Shaping a minibinder against RecX

A lone tyrosine sits in a loop at the site we are looking at, near a helix that presents leucine and alanine among charged side chains. The target is the regulatory protein RecX from an unclassified Marinomonas, possibly just one domain of it. Every structure and outcome here is a computer prediction, untested by experiment.

Here is the target: MDILIQIRESALNMLARREHSQFELRQKLASRFKEQAEEIENILLQLITDNYQSDQRFCESFIHFRQQKGYGKMRITAELRQKGINTDLMEASFNLLEVDWFELAYTLKRAKFGDTVSNDYKTRAKQYRYLQYRGFTSDQINYAIQEDSHNL

And here is the starting binder, 94 residues long: SDDDAERLFSLAGLILRLVEKNKDSPTLRGAKDRVVEAVKKAKKKIKKAREEFEKDAASQLKGLGPEVSDEDKRDAAFLFKLFIKFLKQLEKAN

This is the structural model for those sequences.
């Protein structure tokens, strides 16, 4: 099988599982096809030209699925940076998706720790550290821990 | 599952982009309809959707004319095979 066909089908198989950034796809292909850098760049250009690979779609898809798993904007931003996505594209994608990060933090707090607002400092610190680890900002965490905005 | 949804959207998306690249192919327009149907039915009627897509796939690939490049014919064959395989995995899980 022609090496270009092998690289192309490997890339398509990766993209079939989920969207990829150009950076991530290059890294994976370089790992599989050693000393084929010129061939890999040729295939990447073709995949971009054919719209099979898009950093924009990757960024939007990544934000969508990560926030559904309860990750906050700060953590998603750091992860996107590791995938080679620039700040302008990140912000455009965040603005497009219009995720309510305060509500997400609130919902996650209730799912993990229950509806009761605790006055115990040790309990609040534990909840704060968990939400901070998930990538929420101080304001979002304080809203999630102290705010009871859901009426029944 | 969320992982299954991501794979479904990604794989269907690749096929739809292949179809968009080959707008002049009436055969690939039919494949588009089957992919969209399979995505819509994935929750409740996946076996029927998979059977209908698989039934048509071989004849659609065989019927691709000169308006579709050799590269796009290979891509179609590869992606259709992946899609059938994935639909069978969803069918088995449900």
């Amino acid at each position: 099988m022609d090496i270009l066909i092998q690289i192309r089908e490997s890339a398509l198989n990766m993209l079939a599982r989920r969207e990829h950034s150009q950076f991530e796809l290059r890294q994976k292909l370089a790992s599989r096809f050693k000393e084929q850098a010129e061939e890999i760049e040729n295939i990447l250009l073709q995949l971009i030209t054919d719209n099979y690979q898009s950093d924009q779609r990757f960024c939007e898809s990544f934000i969508h699925f990560r926030q559904q798993k309860g990750y906050g904007k700060m953590r998603i931003t750091a992860e996107l940076r590791q995938k080679g996505i620039n700040t302008d594209l990140m912000e455009a994608s965040f603005n497009l998706l219009e995720v309510d990060w305060f509500e997400l933090a609130y919902t996650l707090k209730r799912a993990k720790f229950g509806d009761t607002v605790s006055n115990d400092y040790k309990t609040r610190a534990k909840q704060y550290r968990y939400l901070q680890y998930r990538g929420f900002t101080s304001d979002q965490i304080n809203y999630a821990i102290q705010e009871d905005s859901h009426n029944l | 599952s969320d992982d299954d949804a991501e794979r479904l959207f990604s794989l269907a998306g690749l096929i739809l982009r292949l179809v968009e690249k080959n707008k002049d192919s009436p055969t690939l327009r039919g494949a588009k309809d089957r992919v969209v149907e399979a995505v819509k039915k994935a929750k409740k009627k996946i076996k029927k959707a998979r059977e209908e897509f698989e039934k048509d796939a071989a004849s659609q690939l065989k019927g691709l004319g000169p308006e579709v490049s050799d590269e796009d014919k290979r891509d179609a064959a590869f992606l259709f095979k992946l899609f059938i395989k994935f639909l069978k995995q969803l069918e088995k899980a449900n």

The binder meets RecX with its first and fourth helices. The first lies across the target's Leu15 to Arg18 and reaches Asp50 and that tyrosine, Tyr52. The fourth runs along the target's Ile5 to Asn13. Each variant edits the running best and is compared with it, and edited residues always belong to the binder.

We begin with Asp72Leu, in the fourth helix, where the aspartate only grazes the target's Tyr52. The edit is predicted to impair binding greatly, and no reliable bound arrangement emerges. So faint a contact does not explain the loss, though the aspartate may help support the start of its helix.

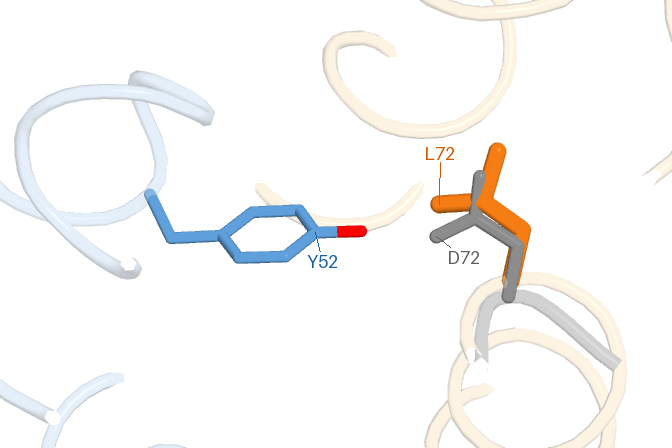
Asp72Leu beside the target's Tyr52, with the old side chain in gray, the new one in orange and target residues in blue. Each close-up shows one of several predicted models, with close polar atoms joined by dashes; the discussion ignores those that don't recur across predictions.

Glu6Asp shortens a first-helix side chain that rests against the target's Arg18 and Phe65. This is predicted to impair binding. The aspartate holds neither partner, and binder Ser10 also leaves Arg18, despite new contacts with the target's Ala16 elsewhere. Since the charge is unchanged, reach is probably what matters.

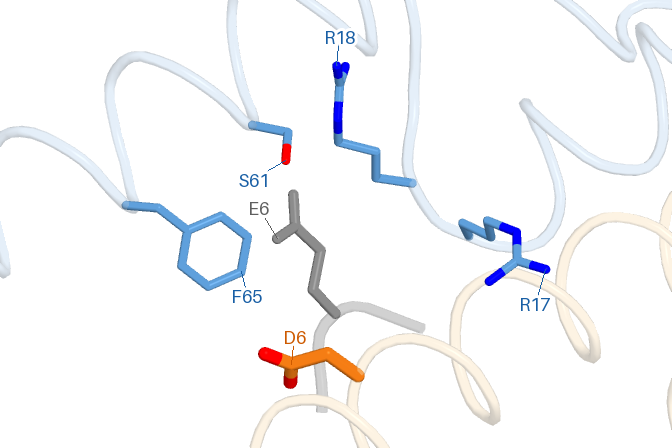
Glu6Asp with the target's Arg17, Arg18, Ser61 and Phe65.

The next variant pairs Glu6Ala, at that same position, with Glu71Pro. Glu71 lies against the target's Arg8 and forms a salt bridge with it, while also sitting near the like-charged Asp50. Together the edits are predicted to impair binding severely, leaving the placement uncertain. Alanine lacks reach, and proline removes a charge and constrains the backbone, so either could be responsible.

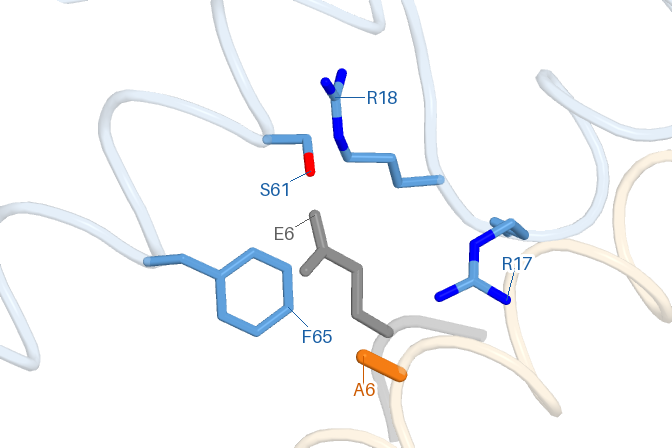
Glu6Ala with the target's Arg17, Arg18, Ser61 and Phe65.

Now take Glu6Gln with Phe78Leu. Glu6 still leans on Arg18 and Phe65, and Phe78, in the fourth helix, covers the target's Glu9, Leu12 and Asn13. The pair is predicted to improve binding and becomes the running best. Gln6 keeps both partners, which fits a need for length more than charge. Leu78 keeps Glu9 and Leu12, while binder Leu82 picks up Asn13 and Asp75 settles against Leu12. The smaller residue may let the helix seat better, but we cannot divide the credit.

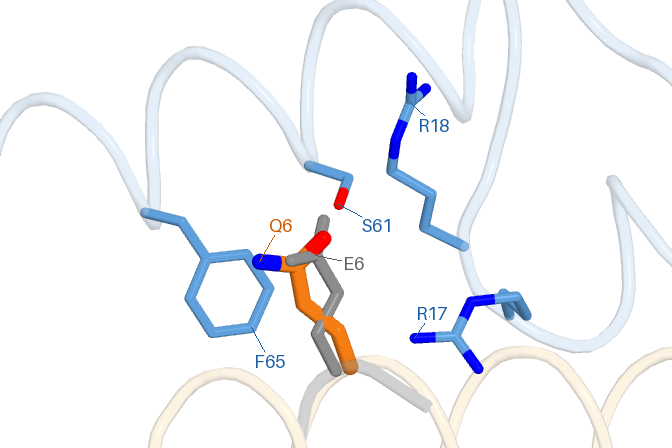
Glu6Gln with the target's Arg17, Arg18, Ser61 and Phe65.

Lys45Glu reverses a charge in a binder loop that has no lasting contact with RecX. Predicted binding is essentially unchanged, and the running best stands. The glutamate makes no contact either, so this charge is probably too remote to matter.

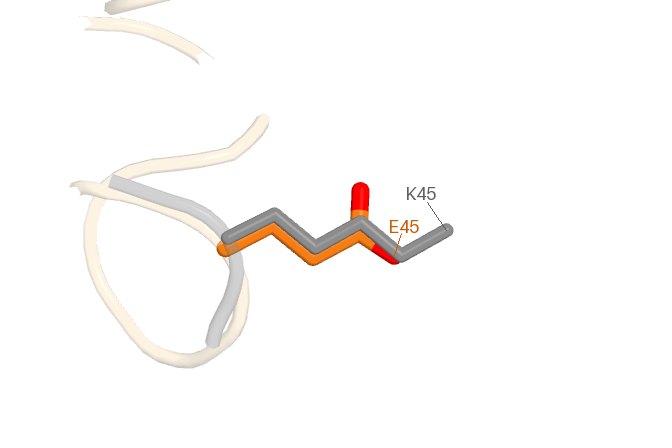
Lys45Glu, with no target residue near enough to show.

Ala76Val enlarges a fourth-helix residue that also has no stable partner on the target. The prediction is that it impairs binding. Valine stays clear of RecX, yet binder Ser10 loses a hydrogen bond to the backbone of the target's Glu19. Perhaps the branched side chain, less suited to a helix, shifts the binder's own packing.

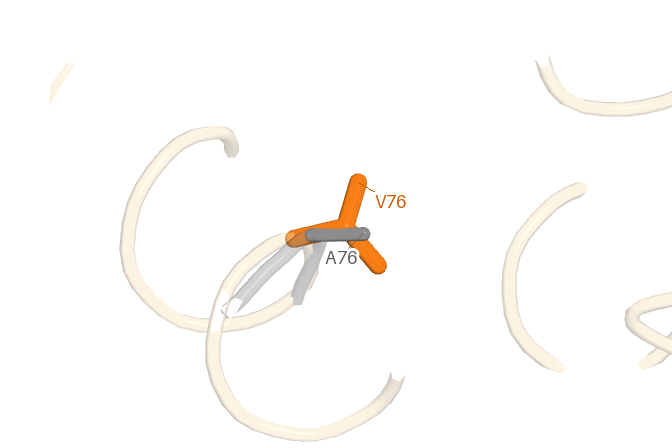
Ala76Val, with no target residue close by.

Arg74Glu and Leu78Ala come together. Arg74 rests on the target's Ile5, and Leu78 on Glu9 and Leu12. This variant is predicted to impair binding sharply. Neither replacement holds on to the target, suggesting that the shorter side chains leave this helix without enough contact surface.

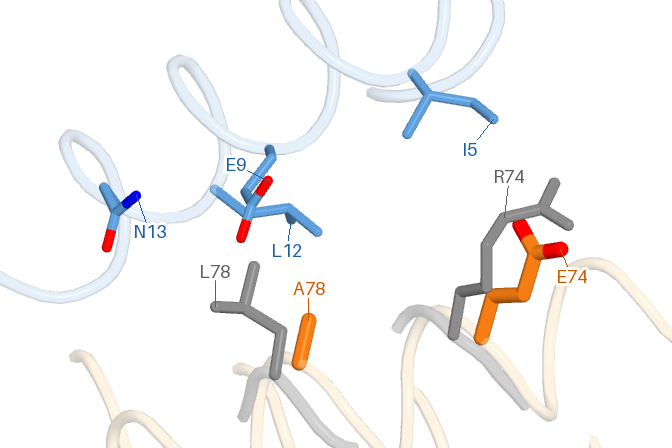
Leu78Ala and Arg74Glu with the target's Ile5, Glu9, Leu12 and Asn13.

Back in the first helix, we have Ser10Leu with Lys21Val. Ser10 touches the target's Arg18 and hydrogen-bonds to the Glu19 backbone, and Lys21 forms a salt bridge with Asp50. Here too the edits are predicted to impair binding by a wide margin. Leu10 spreads over Ala16 through Glu19 but cannot make that hydrogen bond, and Val21 touches Asp50 with no charge to offer. Binder Arg17 also loses a salt bridge to Glu19. The added packing apparently cannot replace these polar links.

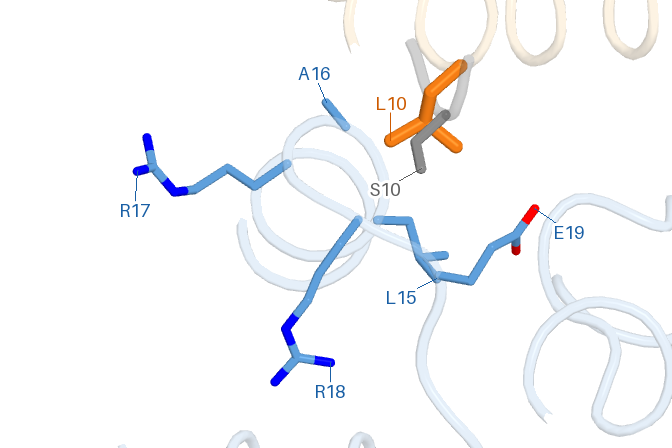
Ser10Leu with the target's Leu15, Ala16, Arg17, Arg18 and Glu19.

Leu18Glu changes a first-helix residue lying against the target's Tyr52. It is predicted to impair binding heavily. The glutamate still touches the tyrosine and even hydrogen-bonds to it, while binder Lys21 ends up near the like-charged Arg8. Partly burying a carboxylate may cost more than the new bond returns.

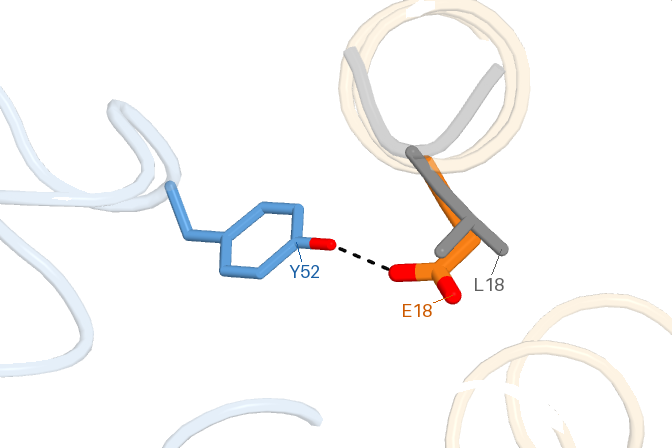
Leu18Glu beside the target's Tyr52.

With Asp75Tyr, we replace a residue that forms a salt bridge with the target's Arg8 and touches Leu12. The edit is predicted to impair binding drastically, and the binder finds no convincing position. Losing the charge is a likely cause, and the ring may add crowding.

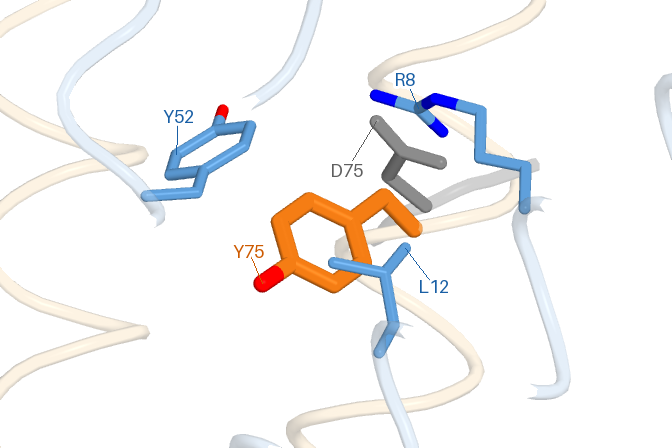
Asp75Tyr with the target's Arg8, Leu12 and Tyr52.

Asp75Trp alters that same partner of Arg8, alongside Leu14Phe. Leu14 nestles among the target's Leu15, Ala16 and Tyr52. The combination is predicted to impair binding greatly, again without a trustworthy complex. An aromatic at 75 was damaging by itself, so we learn little about phenylalanine at 14.

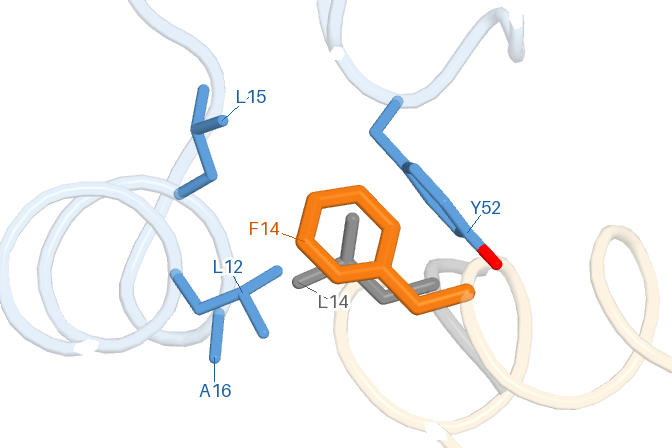
Leu14Phe with the target's Leu12, Leu15, Ala16 and Tyr52.

Consider Lys21His with Leu78Tyr, at the lysine paired with the target's Asp50 and the leucine on Glu9 and Leu12. These edits are predicted to impair binding. His21 only brushes Asp50. Tyr78 keeps the leucine's partners and hydrogen-bonds to the Glu9 backbone, but binder Asp75 leaves Leu12, Leu82 leaves Asn13, and Ser10 loses its bond to Glu19. The missing salt bridge could account for the result, as could a ring that props the helix away.

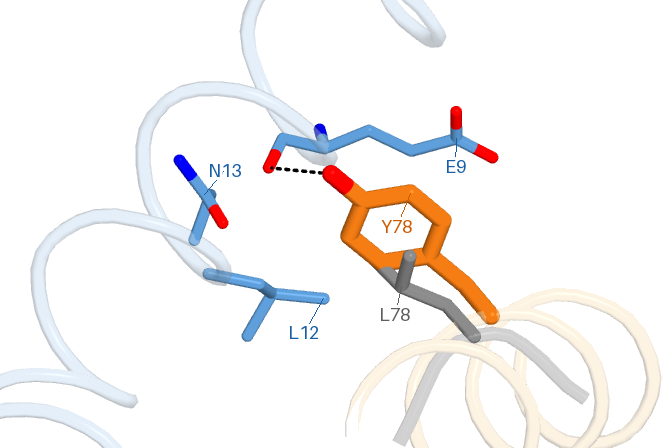
Leu78Tyr with the target's Glu9, Leu12 and Asn13.

Arg7Gln and Leu82Phe involve both helices. Arg7 lies against the target's Arg17, positive beside positive, and Leu82 touches Asn13. The variant is predicted to improve binding, and both edits join the running best. Gln7 keeps its contact without the like charge, and Phe82 spans Leu12, Asn13 and Ala16. Less repulsion and broader packing plausibly outweigh some losses, including binder Leu18's contact with Tyr52 and binder Arg17's salt bridge to Glu19. Neither edit is tested alone.

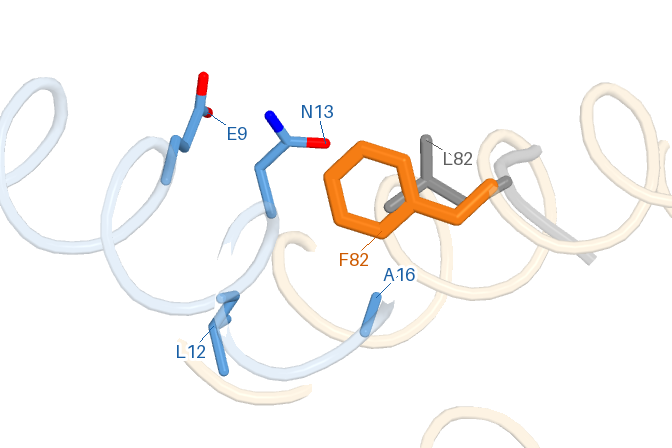
Leu82Phe with the target's Glu9, Leu12, Asn13 and Ala16.

Ile46Pro falls in the third helix, where the isoleucine has no settled contact with RecX. This edit is predicted to improve binding, so it is carried forward. Proline gains no target partner, and the contacts offer no explanation. It may suit the beginning of this helix, but that is a guess.

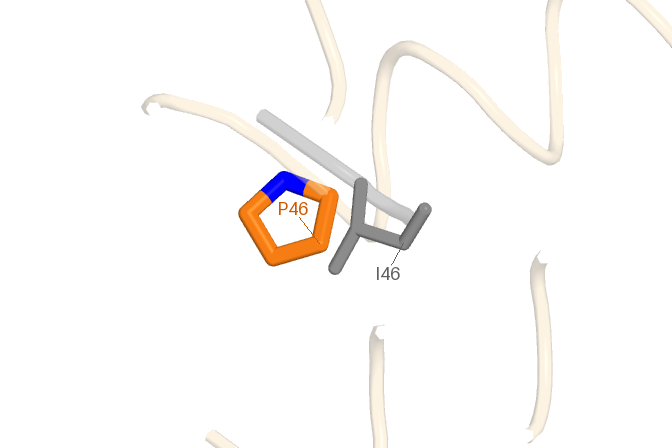
Ile46Pro, with no target residue within range.

Asp75Ser with Leu78Phe changes the salt-bridge partner of the target's Arg8 and the leucine on Glu9 and Leu12. The modelled effect is to impair binding. Ser75 has no lasting contact, Phe78 touches only Glu9, and binder Glu71 no longer packs against Arg8. A new hydrogen bond from binder Lys81 to Asn13 seems not to offset the looser hold on Arg8 and Leu12.

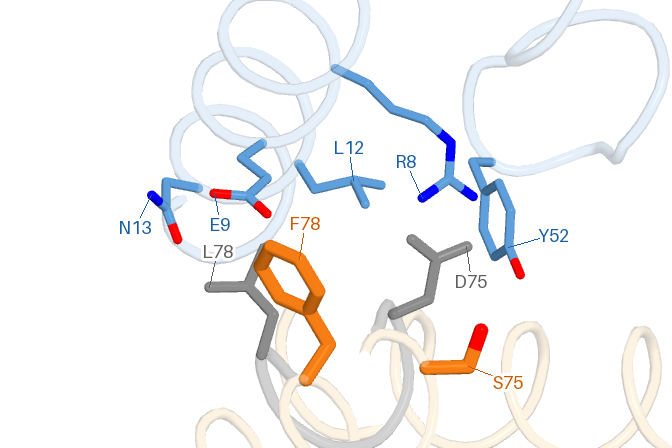
Leu78Phe and Asp75Ser with the target's Arg8, Glu9, Leu12, Asn13 and Tyr52.

Arg74Phe replaces the arginine resting on the target's Ile5. It is predicted to impair binding markedly. The ring moves onto Arg8, which binder Glu71 stops packing against. Binder Gln7 leaves the target's Arg17, and Ser10 loses a hydrogen bond to the Leu15 backbone, although new contacts with Tyr52 and Glu9 appear. As with glutamate here, Ile5 is abandoned, so arginine's long reach probably helps position the binder.

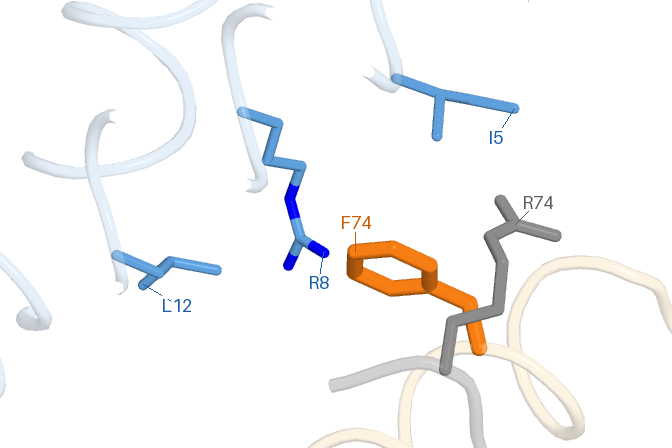
Arg74Phe with the target's Ile5, Arg8 and Leu12.

The best design overall carries Glu6Gln, Arg7Gln, Ile46Pro, Phe78Leu and Leu82Phe. It is predicted to improve binding greatly over the start, with a confidently modelled interface.

Its sequence is: SDDDAQQLFSLAGLILRLVEKNKDSPTLRGAKDRVVEAVKKAKKKPKKAREEFEKDAASQLKGLGPEVSDEDKRDAALLFKFFIKFLKQLEKAN

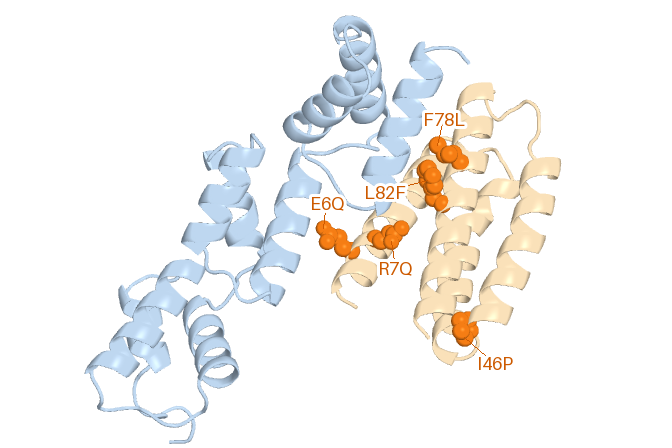
The whole final complex, with the target pale blue, the binder pale orange and side chains that differ from the start as orange spheres.

So what does RecX want? Along the binder's first helix, the predictions favor a long side chain at 6 for the target's Arg18 and Phe65, and neutral glutamine at 7 beside Arg17. They favor a small hydrogen-bonding serine at 10, and lysine at 21 for Asp50. The best design also keeps leucines at 11 and 14 against the target's Ala16, and an untested arginine at 17 linking to Glu19, Asn51 and Tyr52.

Along the fourth helix, the predictions favor acids at 71 and 75 for the target's Arg8, arginine at 74 for Ile5, and leucine at 78 with phenylalanine at 82 over Leu12. Many of these preferences come from paired edits, and proline at 46 helps for unknown reasons. The predictions argue against shortening 6, placing an acid at 18, putting leucine at 72 or valine at 76, and setting aromatic rings at 74 or 75. Extra contacts appear to be worth little when they cost the polar links around this small hydrophobic patch.